# Antibody Fv changes against a DUF3842 family protein

The target was a DUF3842 family protein. Its site was a mostly helical stretch near the C-terminus of the sequence shown, mixing glutamates and lysines with hydrophobic side chains.

Target: MLKIAVIDGQGGGIGSYIIKSLREAFGDKIEILALGTNAAATANMMKCKANKGASGENAIIWNVKKVDLILGPLSILVSNGMMGELTSKMAEAIGSSPARKILLPINQEGIDIIGFIKEPLPHLVEKLILHIKEEFNV

Starting Fv: VH: QVQLQQSGPELVKPGASVKISCKASGYTFPRYSMNWVKQRPGQGLEWIGRILPSRGIINYSEKFKGKATLTADKSSSTAYMHLSSLTSVDSAVYFCARIDAGYNYEEDRAYWGQGTSVTVSS VL: DILLTQSPAILSVSPGERVSLSCRASQSVKSVVHWYQQRTNGSPRPLIKYASILESGIPSRFSGSGSGTDFTLNINSVESEDIADYFCQQGWHFPRTFGAGTKLELK

Predicted starting complex, target first:
């Protein structure tokens, strides 16, 4: 069973949308772990039918080692991202994880990616689901 | 510059087999599915299946299970389709194509081979 | 399997006319519909990806729209070089499927 960590902070809006879309596409064929930088993000993500949730720095550091796939906004790799909620230790742990990372380039103040065109969140998540279908045969 | 170069035309007898090649260049071959598509004269396109070389994943259309076998050689960036037990309904042009989603817009562009004509005659 | 129904099957036009080609899916394919042009004895030529994104090198007279089940390819002002068959293809579900095509011809 494919194990997926969805990581988000602040209000958990992006993570919640990802989880909702994953359940629509894959049902119970996948295991979703909601990892919030704060309890509100985790709670909002859990409402979208994640299997388990945990909050905070140690939870993120601990659990990113134990999944096949990490999803979320690109800012989860950015030290002091999400208005400071994403610590350097979180970013390091996520980046060092052997899990495949498929991330959305949304709300990235101070970071420009050359050759990339910004898209609405629904379109980005459609492509995210396509990548999972293609690469993980789910 | 992405190119998909297919092997040449095949004229074969009923009951024979053929193996069509599709050599890819200009991109990271194992990262993208190679798709195979059949087109009979004056007819539309039928998806046969795909192979993802990086993970060894193969999907077939139900109609072509047992007829087509897909393989890939990562070292030569070449995909193959083997068609067995050929009959007149297998006479068609066969295309290889990269049509599945990539990782960004540049990787999402579709590319088609020139087609391989297979003619089954008695 | 997802059925893609293209209409009309044949469309006769004069140069300069605006045309619209329809592709309807039997169930939602999100925005994952691609359009191809195919001339006699040619390979499919990609025109539109993801319902509305124009492929590189395709003239701006081509455009696409739609999501879910209903999709449209538009040619703003038809030119003689546009005479071809046009196919839609969905990439959301396995197996991938194609429409039967619309033949665009001159009056």
């Amino acid at each position: 069973m494919l194990k997926i960590a969805v990581i988000d902070g602040q209000g958990g809006g992006i993570g919640s949308y990802i989880i909702k879309s994953l359940r629509e596409a894959f049902g119970d064929k996948i295991e979703i772990l909601a990892l919030g930088t704060n309890a509100a993000a985790t709670a909002n993500m859990m409402k979208c039918k994640a299997n388990k949730g945990a909050s905070g720095e140690n939870a993120i550091i601990w659990n990113v080692k134990k999944v096949d796939l990490i999803l979320g906004p690109l800012s989860i790799l950015v030290s002091n991202g999400m208005m400071g909620e994403l610590t350097s230790k979180m970013a390091e742990a996520i980046g060092s994880s052997p899990a495949r990372k498929i991330l959305l380039p949304i709300n990235q103040e101070g970071i420009d990616i050359i050759g990339f065109i910004k898209e609405p969140l629904p379109h980005l998540v459609e492509k995210l689901i396509l990548h999972i279908k293609e690469e993980f045969n789910v | 510059q992405v190119q998909l170069q297919q092997s040449g035309p095949e004229l074969v007898k009923p009951g024979a087999s053929v193996k069509i090649s599709c050599k890819a260049s200009g991109y990271t071959f194992p990262r993208y599915s190679m798709n195979w598509v059949k087109q009979r004269p004056g007819q539309g396109l039928e998806w046969i299946g795909r192979i993802l070389p990086s993970r060894g994943i193969i999907n077939y259309s139900e109609k072509f299970k047992g007829k087509a076998t897909l393989t890939a050689d990562k070292s030569s960036s070449t995909a193959y389709m083997h068609l067995s037990s050929l009959t007149s309904v297998d006479s068609a042009v066969y295309f290889c194509a990269r049509i599945d989603a990539g990782y960004n817009y540049e990787e999402d562009r579709a590319y088609w081979g020139q087609g391989t004509s297979v003619t089954v005659s008695s | 399997d997802i059925l893609l129904t293209q209409s009309p099957a044949i469309l006769s036009v004069s140069p300069g006319e605006r045309v619209s080609l329809s592709c309807r899916a039997s169930q939602s394919v999100k925005s994952v519909v691609h359009w191809y042009q195919q001339r006699t004895n040619g390979s499919p030529r990609p025109l539109i990806k993801y319902a509305s994104i124009l492929e590189s090198g395709i003239p701006s007279r081509f455009s696409g729209s739609g999501s879910g089940t209903d999709f449209t390819l538009n040619i703003n002002s038809v030119e003689s070089e546009d005479i071809a068959d046009y196919f839609c293809q969905q990439g959301w579900h396995f197996p991938r499927t194609f429409g039967a095509g619309t033949k665009l011809e001159l009056k």

All structures and outcomes were predictions, untested by experiment. Numbering ran sequentially along each chain rather than by an antibody scheme. Each step was made from, and compared with, the best design so far, called the reference.

## 1. Heavy p.Glu107Thr

Heavy p.Glu107Thr was predicted to be harmless. Neither side chain at this CDR-H3 position kept contact with the target, and the start remained the reference.

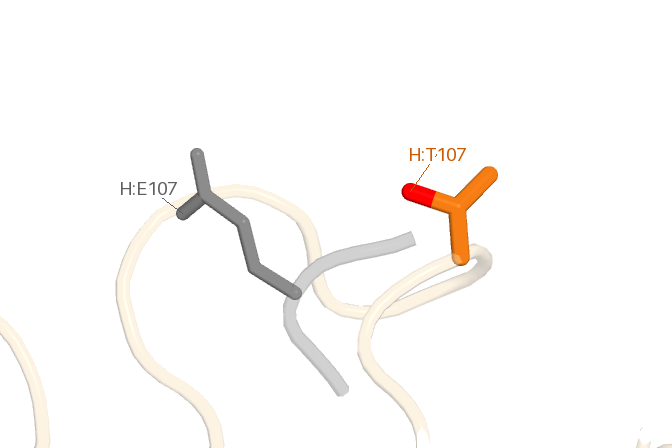
Heavy p.Glu107Thr, old binder overlaid on the new pose, with the old side chain gray, the new orange, and no target residue (otherwise blue) close enough to draw. In every panel, a dashed line is a polar contact in that particular model; the discussion ignores those that don't recur across predictions.

## 2. Heavy p.Asp100Asn

Heavy p.Asp100Asn was predicted to strengthen binding and became the reference. The CDR-H3 aspartate had rested against target Glu134, pairing two negative charges, whereas the similarly sized, neutral asparagine made no steady contact. Relief of repulsion was the likely benefit. Heavy Tyr105 also gained a hydrogen bond to target Glu126.

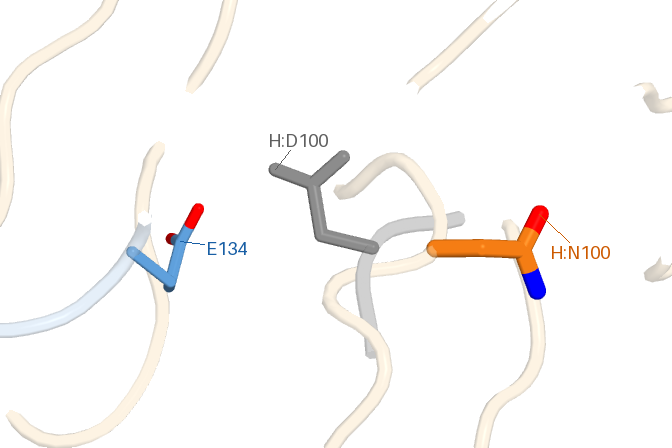
Heavy p.Asp100Asn beside target Glu134.

## 3. Light p.Lys30Glu and p.Gly91Arg

Light p.Lys30Glu with p.Gly91Arg left predicted affinity about level and was not kept. CDR-L1 position 30 lost its salt bridge to target Glu24 and placed a negative charge near target Glu126, while CDR-L3 position 91 still only grazed target Leu130. The contacts did not explain this tolerance.

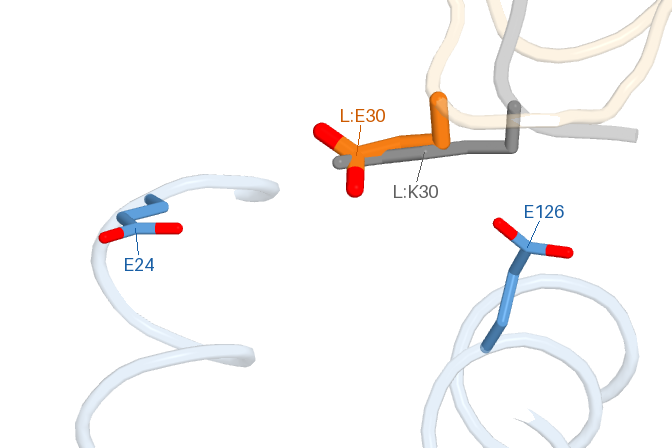
Light p.Lys30Glu with target Glu24 and Glu126.

## 4. Heavy p.Ala101Arg and p.Glu106Lys

Heavy p.Ala101Arg with p.Glu106Lys was predicted to be helpful, and both CDR-H3 changes joined the reference. Arginine packed against target Glu134 as alanine had, and position 106 gave up a marginal touch on target Ile117. Heavy Arg50, Ile57 and Tyr105 gained contacts. Added positive charge plausibly suited the acidic site, but neither change was tested alone.

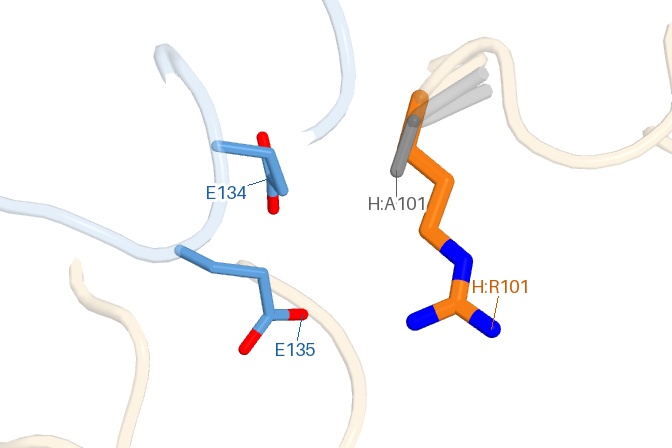
Heavy p.Ala101Arg with target Glu134 and Glu135.

## 5. Heavy p.Gly102Trp

Heavy p.Gly102Trp was predicted to weaken binding and was dropped. Glycine had skimmed target Lys127 and Leu130. Tryptophan packed against target His131, but neighbouring heavy Tyr103 lost its packing on target Glu134 and its hydrogen bond to target Glu135, suggesting that bulk disturbed CDR-H3.

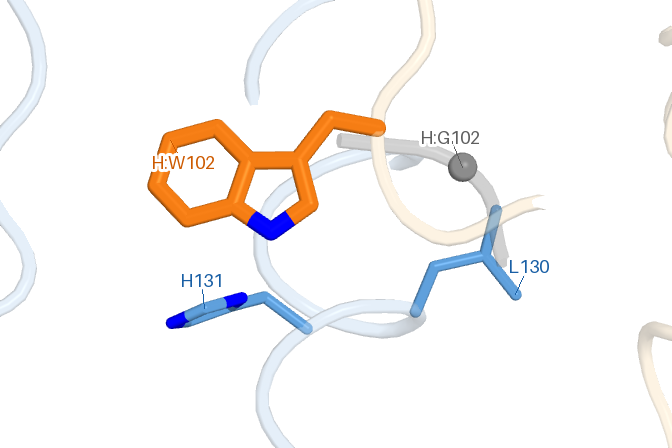
Heavy p.Gly102Trp with target Leu130 and His131.

## 6. Heavy p.Leu52Lys and p.Tyr105Ile

With heavy p.Leu52Lys and p.Tyr105Ile, predicted affinity decreased, so the reference stood. In CDR-H2, lysine replaced leucine's packing on target Glu135 with salt bridges to target Glu134 and Glu135. Isoleucine still touched target Lys127 but lacked tyrosine's hydrogen bond to target Glu126 and packing on Leu130. The bridges apparently could not offset the losses.

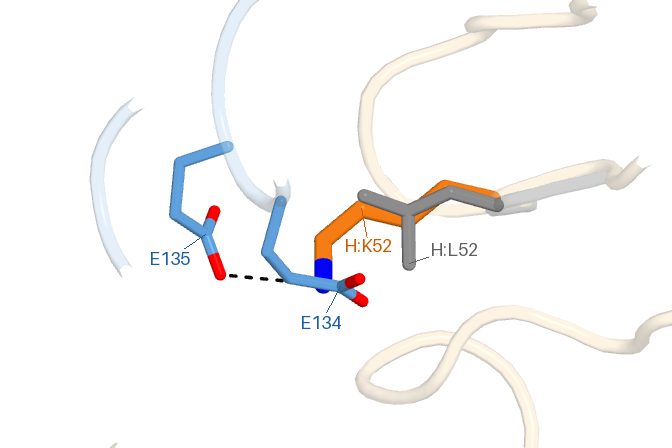
Heavy p.Leu52Lys with target Glu134 and Glu135.

## 7. Heavy p.Glu107Thr

Heavy p.Glu107Thr, repeated on the newer reference, was again predicted to be harmless. The position still had no lasting target contact, and the change was not retained.

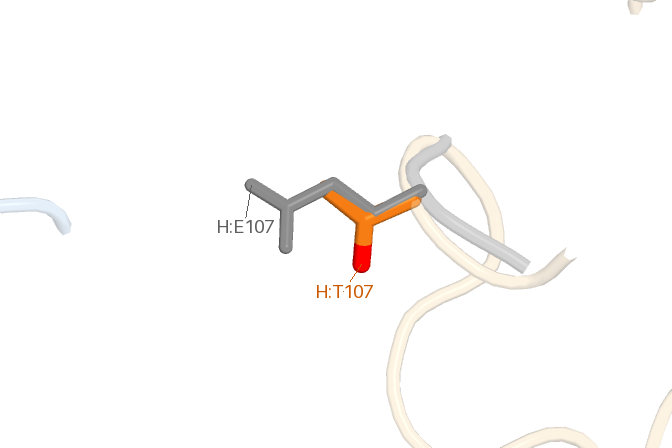
Heavy p.Glu107Thr, with no target residue near enough to draw.

## 8. Heavy p.Ser33Thr and p.Tyr105Ile

Heavy p.Ser33Thr with p.Tyr105Ile was predicted to be very harmful and was discarded. Threonine preserved the CDR-H1 hydrogen bond to target Glu134. Position 105 again lost target Glu126 and Leu130, and heavy Tyr103 lost its hold on target Glu134 and Glu135. Either change could have contributed.

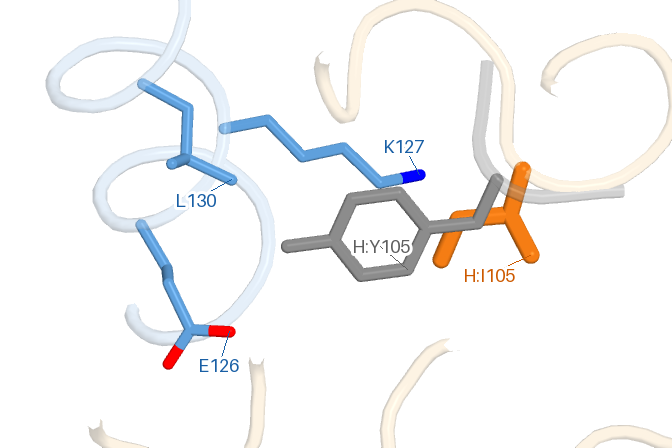
Heavy p.Tyr105Ile with target Glu126, Lys127 and Leu130.

## 9. Heavy p.Arg50Asn and light p.Ser31Lys

Heavy p.Arg50Asn with light p.Ser31Lys was far less likely to bind, by the model, and was rejected. The CDR-H2 arginine had formed a salt bridge with target Glu134 and hydrogen bonds to the target backbone at Lys133 and Glu134. The shorter, neutral asparagine met target Asn137 instead. Light position 31 lost its hydrogen bond to target Glu126, and the pose shifted, consistent with lost anchoring.

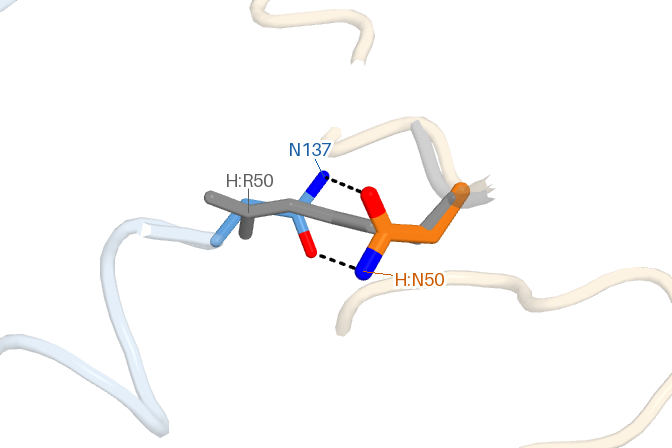
Heavy p.Arg50Asn with target Asn137, old binder overlaid on the new pose.

## 10. Light p.Ser31Tyr

Light p.Ser31Tyr lowered predicted affinity and was not kept. Serine's hydrogen bond to target Glu126 gave way to packing, and heavy Tyr105 lost its own bond to that glutamate. A small hydroxyl side chain seemed to suit the carboxylate better than a bulky ring.

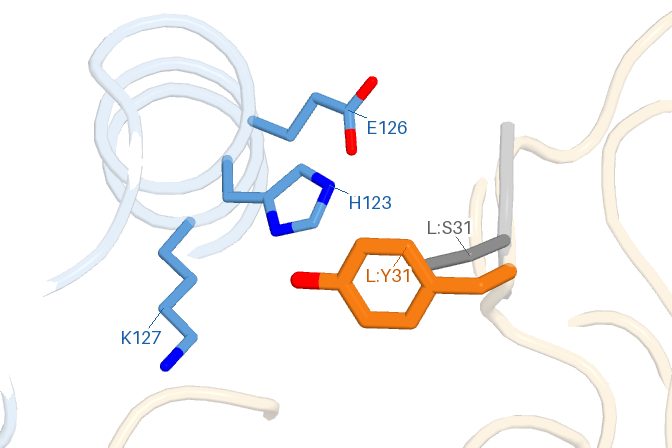
Light p.Ser31Tyr with target His123, Glu126 and Lys127.

## 11. Heavy p.Asn100Asp

The reversion heavy p.Asn100Asp was predicted to weaken binding greatly, so asparagine stayed. Neither residue contacted the target steadily, yet heavy Tyr103 lost packing on target Glu134 and Glu135, and heavy Arg50 lost its bond to the target Lys133 backbone. The restored charge may have acted through longer-range repulsion or loop shape.

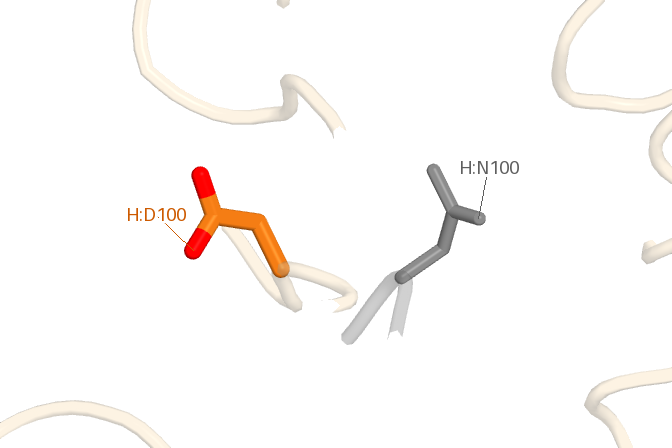
Heavy p.Asn100Asp, with no target residue near enough to draw.

## 12. Heavy p.Ser33Asn and p.Leu52Lys

Heavy p.Ser33Asn with p.Leu52Lys was inferior by the score and was set aside. Asparagine kept serine's hydrogen bonding to target Glu134 and also reached its backbone, while lysine added a salt bridge to target Glu135. However, heavy Arg50 lost its bridge to target Glu134, and heavy Arg55 and Ile57 stopped packing on target Glu135. New contacts seemingly displaced better ones.

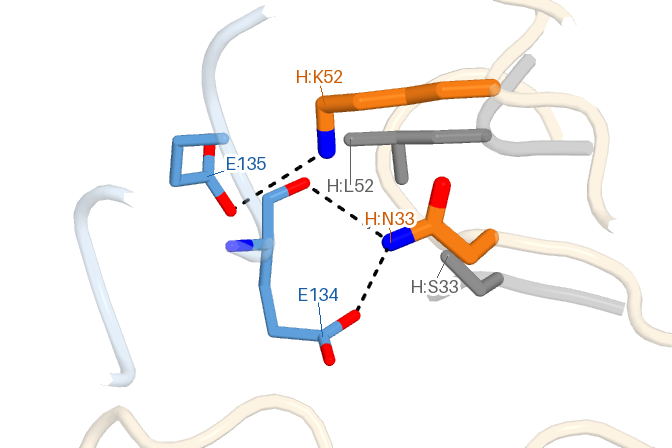
Heavy p.Leu52Lys and p.Ser33Asn with target Glu134 and Glu135.

## 13. Heavy p.Leu52Asn and light p.His93Tyr

Heavy p.Leu52Asn with light p.His93Tyr was predicted to be harmful, leaving the reference unchanged. Asparagine bonded to the target Glu134 backbone, but heavy positions 52, 55 and 57 all lost packing on target Glu135, a possible cause. Light position 93, in CDR-L3, only brushed target Lys133 before and after.

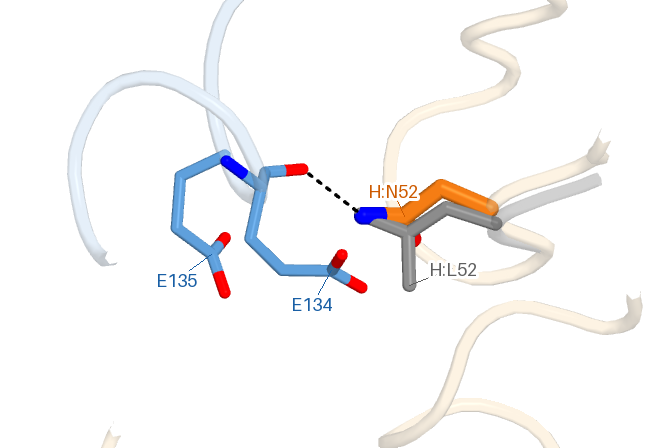
Heavy p.Leu52Asn with target Glu134 and Glu135.

## 14. Light p.Lys30Pro

Light p.Lys30Pro was about equal by the score and was not adopted. Proline kept the packing on target Glu126 without the salt bridge to target Glu24. As in step 3, that bridge looked dispensable, although a new one between heavy Arg101 and target Glu135 may have compensated here.

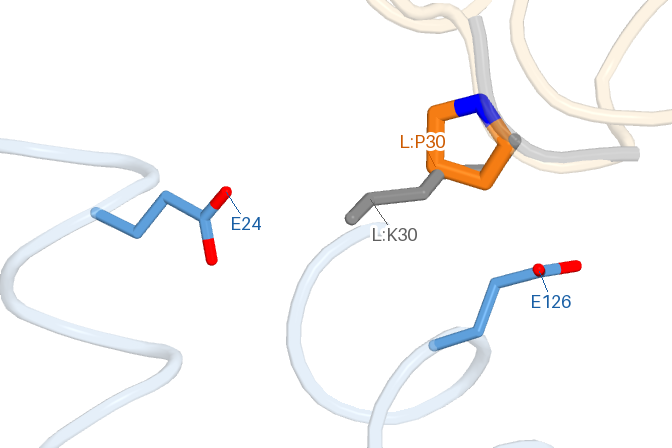
Light p.Lys30Pro with target Glu24 and Glu126.

## 15. Heavy p.Gly102Ala

Heavy p.Gly102Ala decreased predicted affinity and was dropped. Alanine turned faint contact with target Lys127 and Leu130 into packing, but heavy Tyr103 again lost contacts with target Glu134 and Glu135. Since both a methyl and an indole did this, the loop probably needed glycine's small size or backbone freedom.

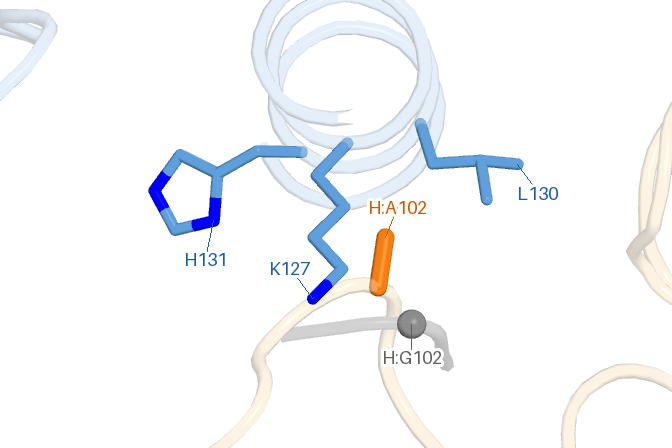
Heavy p.Gly102Ala with target Lys127, Leu130 and His131.

## 16. Light p.Arg96Val

Light p.Arg96Val made the Fv less likely to bind, by the model, and was rejected. The CDR-L3 arginine had only just reached target Glu134 in the reference. Valine made no steady contact, and light Phe94 lost packing on target Lys133. Arginine may have supplied useful nearby charge or supported the loop.

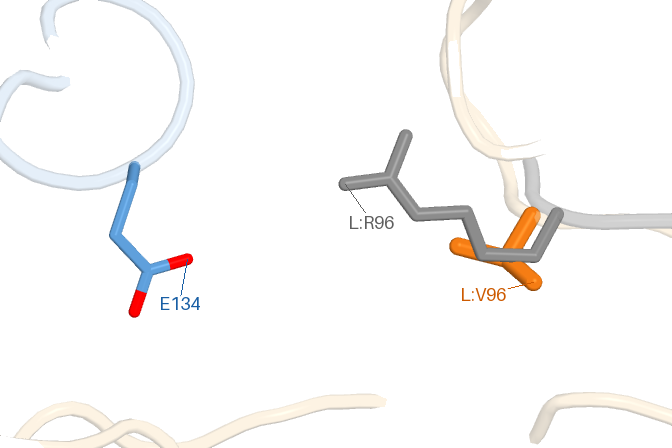
Light p.Arg96Val with target Glu134.

## 17. Heavy p.Tyr105Leu and light p.Trp92Gln

With heavy p.Tyr105Leu and light p.Trp92Gln, predicted affinity decreased sharply, and neither was kept. Leucine lost tyrosine's contacts with target Glu126, Lys127 and Leu130. Glutamine retained the CDR-L3 backbone hydrogen bond to target Lys133 but not tryptophan's packing on target Glu126, Ile129 and Leu130. Removing both rings probably uncovered the helix's hydrophobic patch, though their separate shares were unresolved.

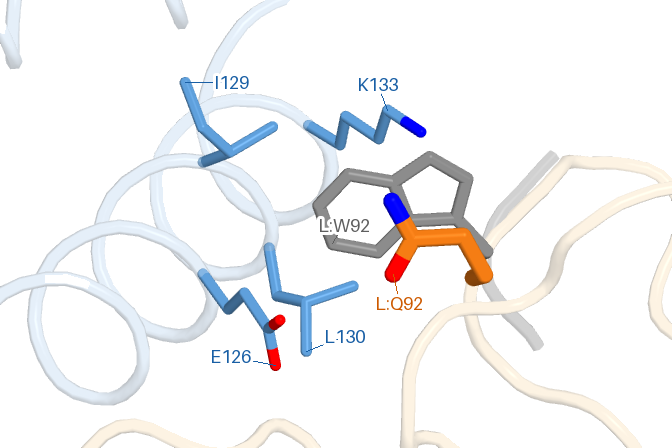
Light p.Trp92Gln with target Glu126, Ile129, Leu130 and Lys133.

## Final design

The best design came from step 4 and carried heavy p.Asp100Asn, p.Ala101Arg and p.Glu106Lys. It was far superior to the start by the score, with a confidently predicted interface.

Final Fv: VH: QVQLQQSGPELVKPGASVKISCKASGYTFPRYSMNWVKQRPGQGLEWIGRILPSRGIINYSEKFKGKATLTADKSSSTAYMHLSSLTSVDSAVYFCARINRGYNYKEDRAYWGQGTSVTVSS VL: DILLTQSPAILSVSPGERVSLSCRASQSVKSVVHWYQQRTNGSPRPLIKYASILESGIPSRFSGSGSGTDFTLNINSVESEDIADYFCQQGWHFPRTFGAGTKLELK

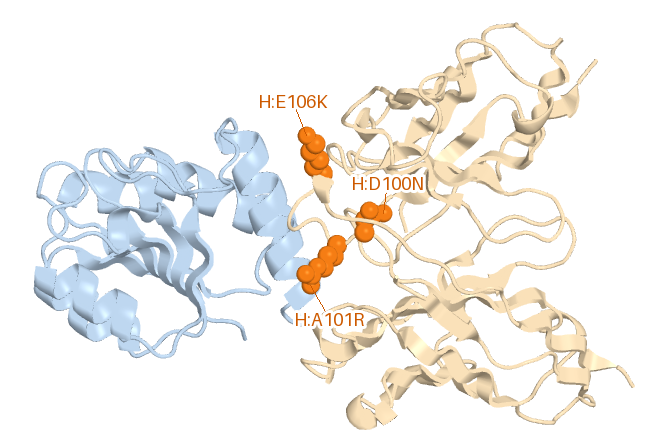
The final complex, target pale blue and binder pale orange, with side chains differing from the start as orange spheres.

## What the target wanted

The predictions favored neutral or positive side chains around target Glu134 and Glu135. Heavy Arg50 supplied a salt bridge, heavy Ser33 a hydrogen bond, heavy Tyr103 a ring and hydroxyl, and heavy Leu52 and Ile57 aliphatic packing. Single changes supported neutral heavy Asn100, flexible heavy Gly102 and positive light Arg96, while heavy Arg101 and Lys106 were supported only as a pair.

Along target Glu126 to Leu130, the predictions favored designs with aromatic heavy Tyr105 and light Trp92 and a small hydrogen-bond donor at light position 31. Heavy position 107 and light position 30 tolerated the replacements tried.

They disfavored aspartate at heavy position 100, added bulk at heavy 102 or light 31, and combinations that removed heavy Arg50, heavy Leu52 or those aromatic rings, even when new salt bridges appeared.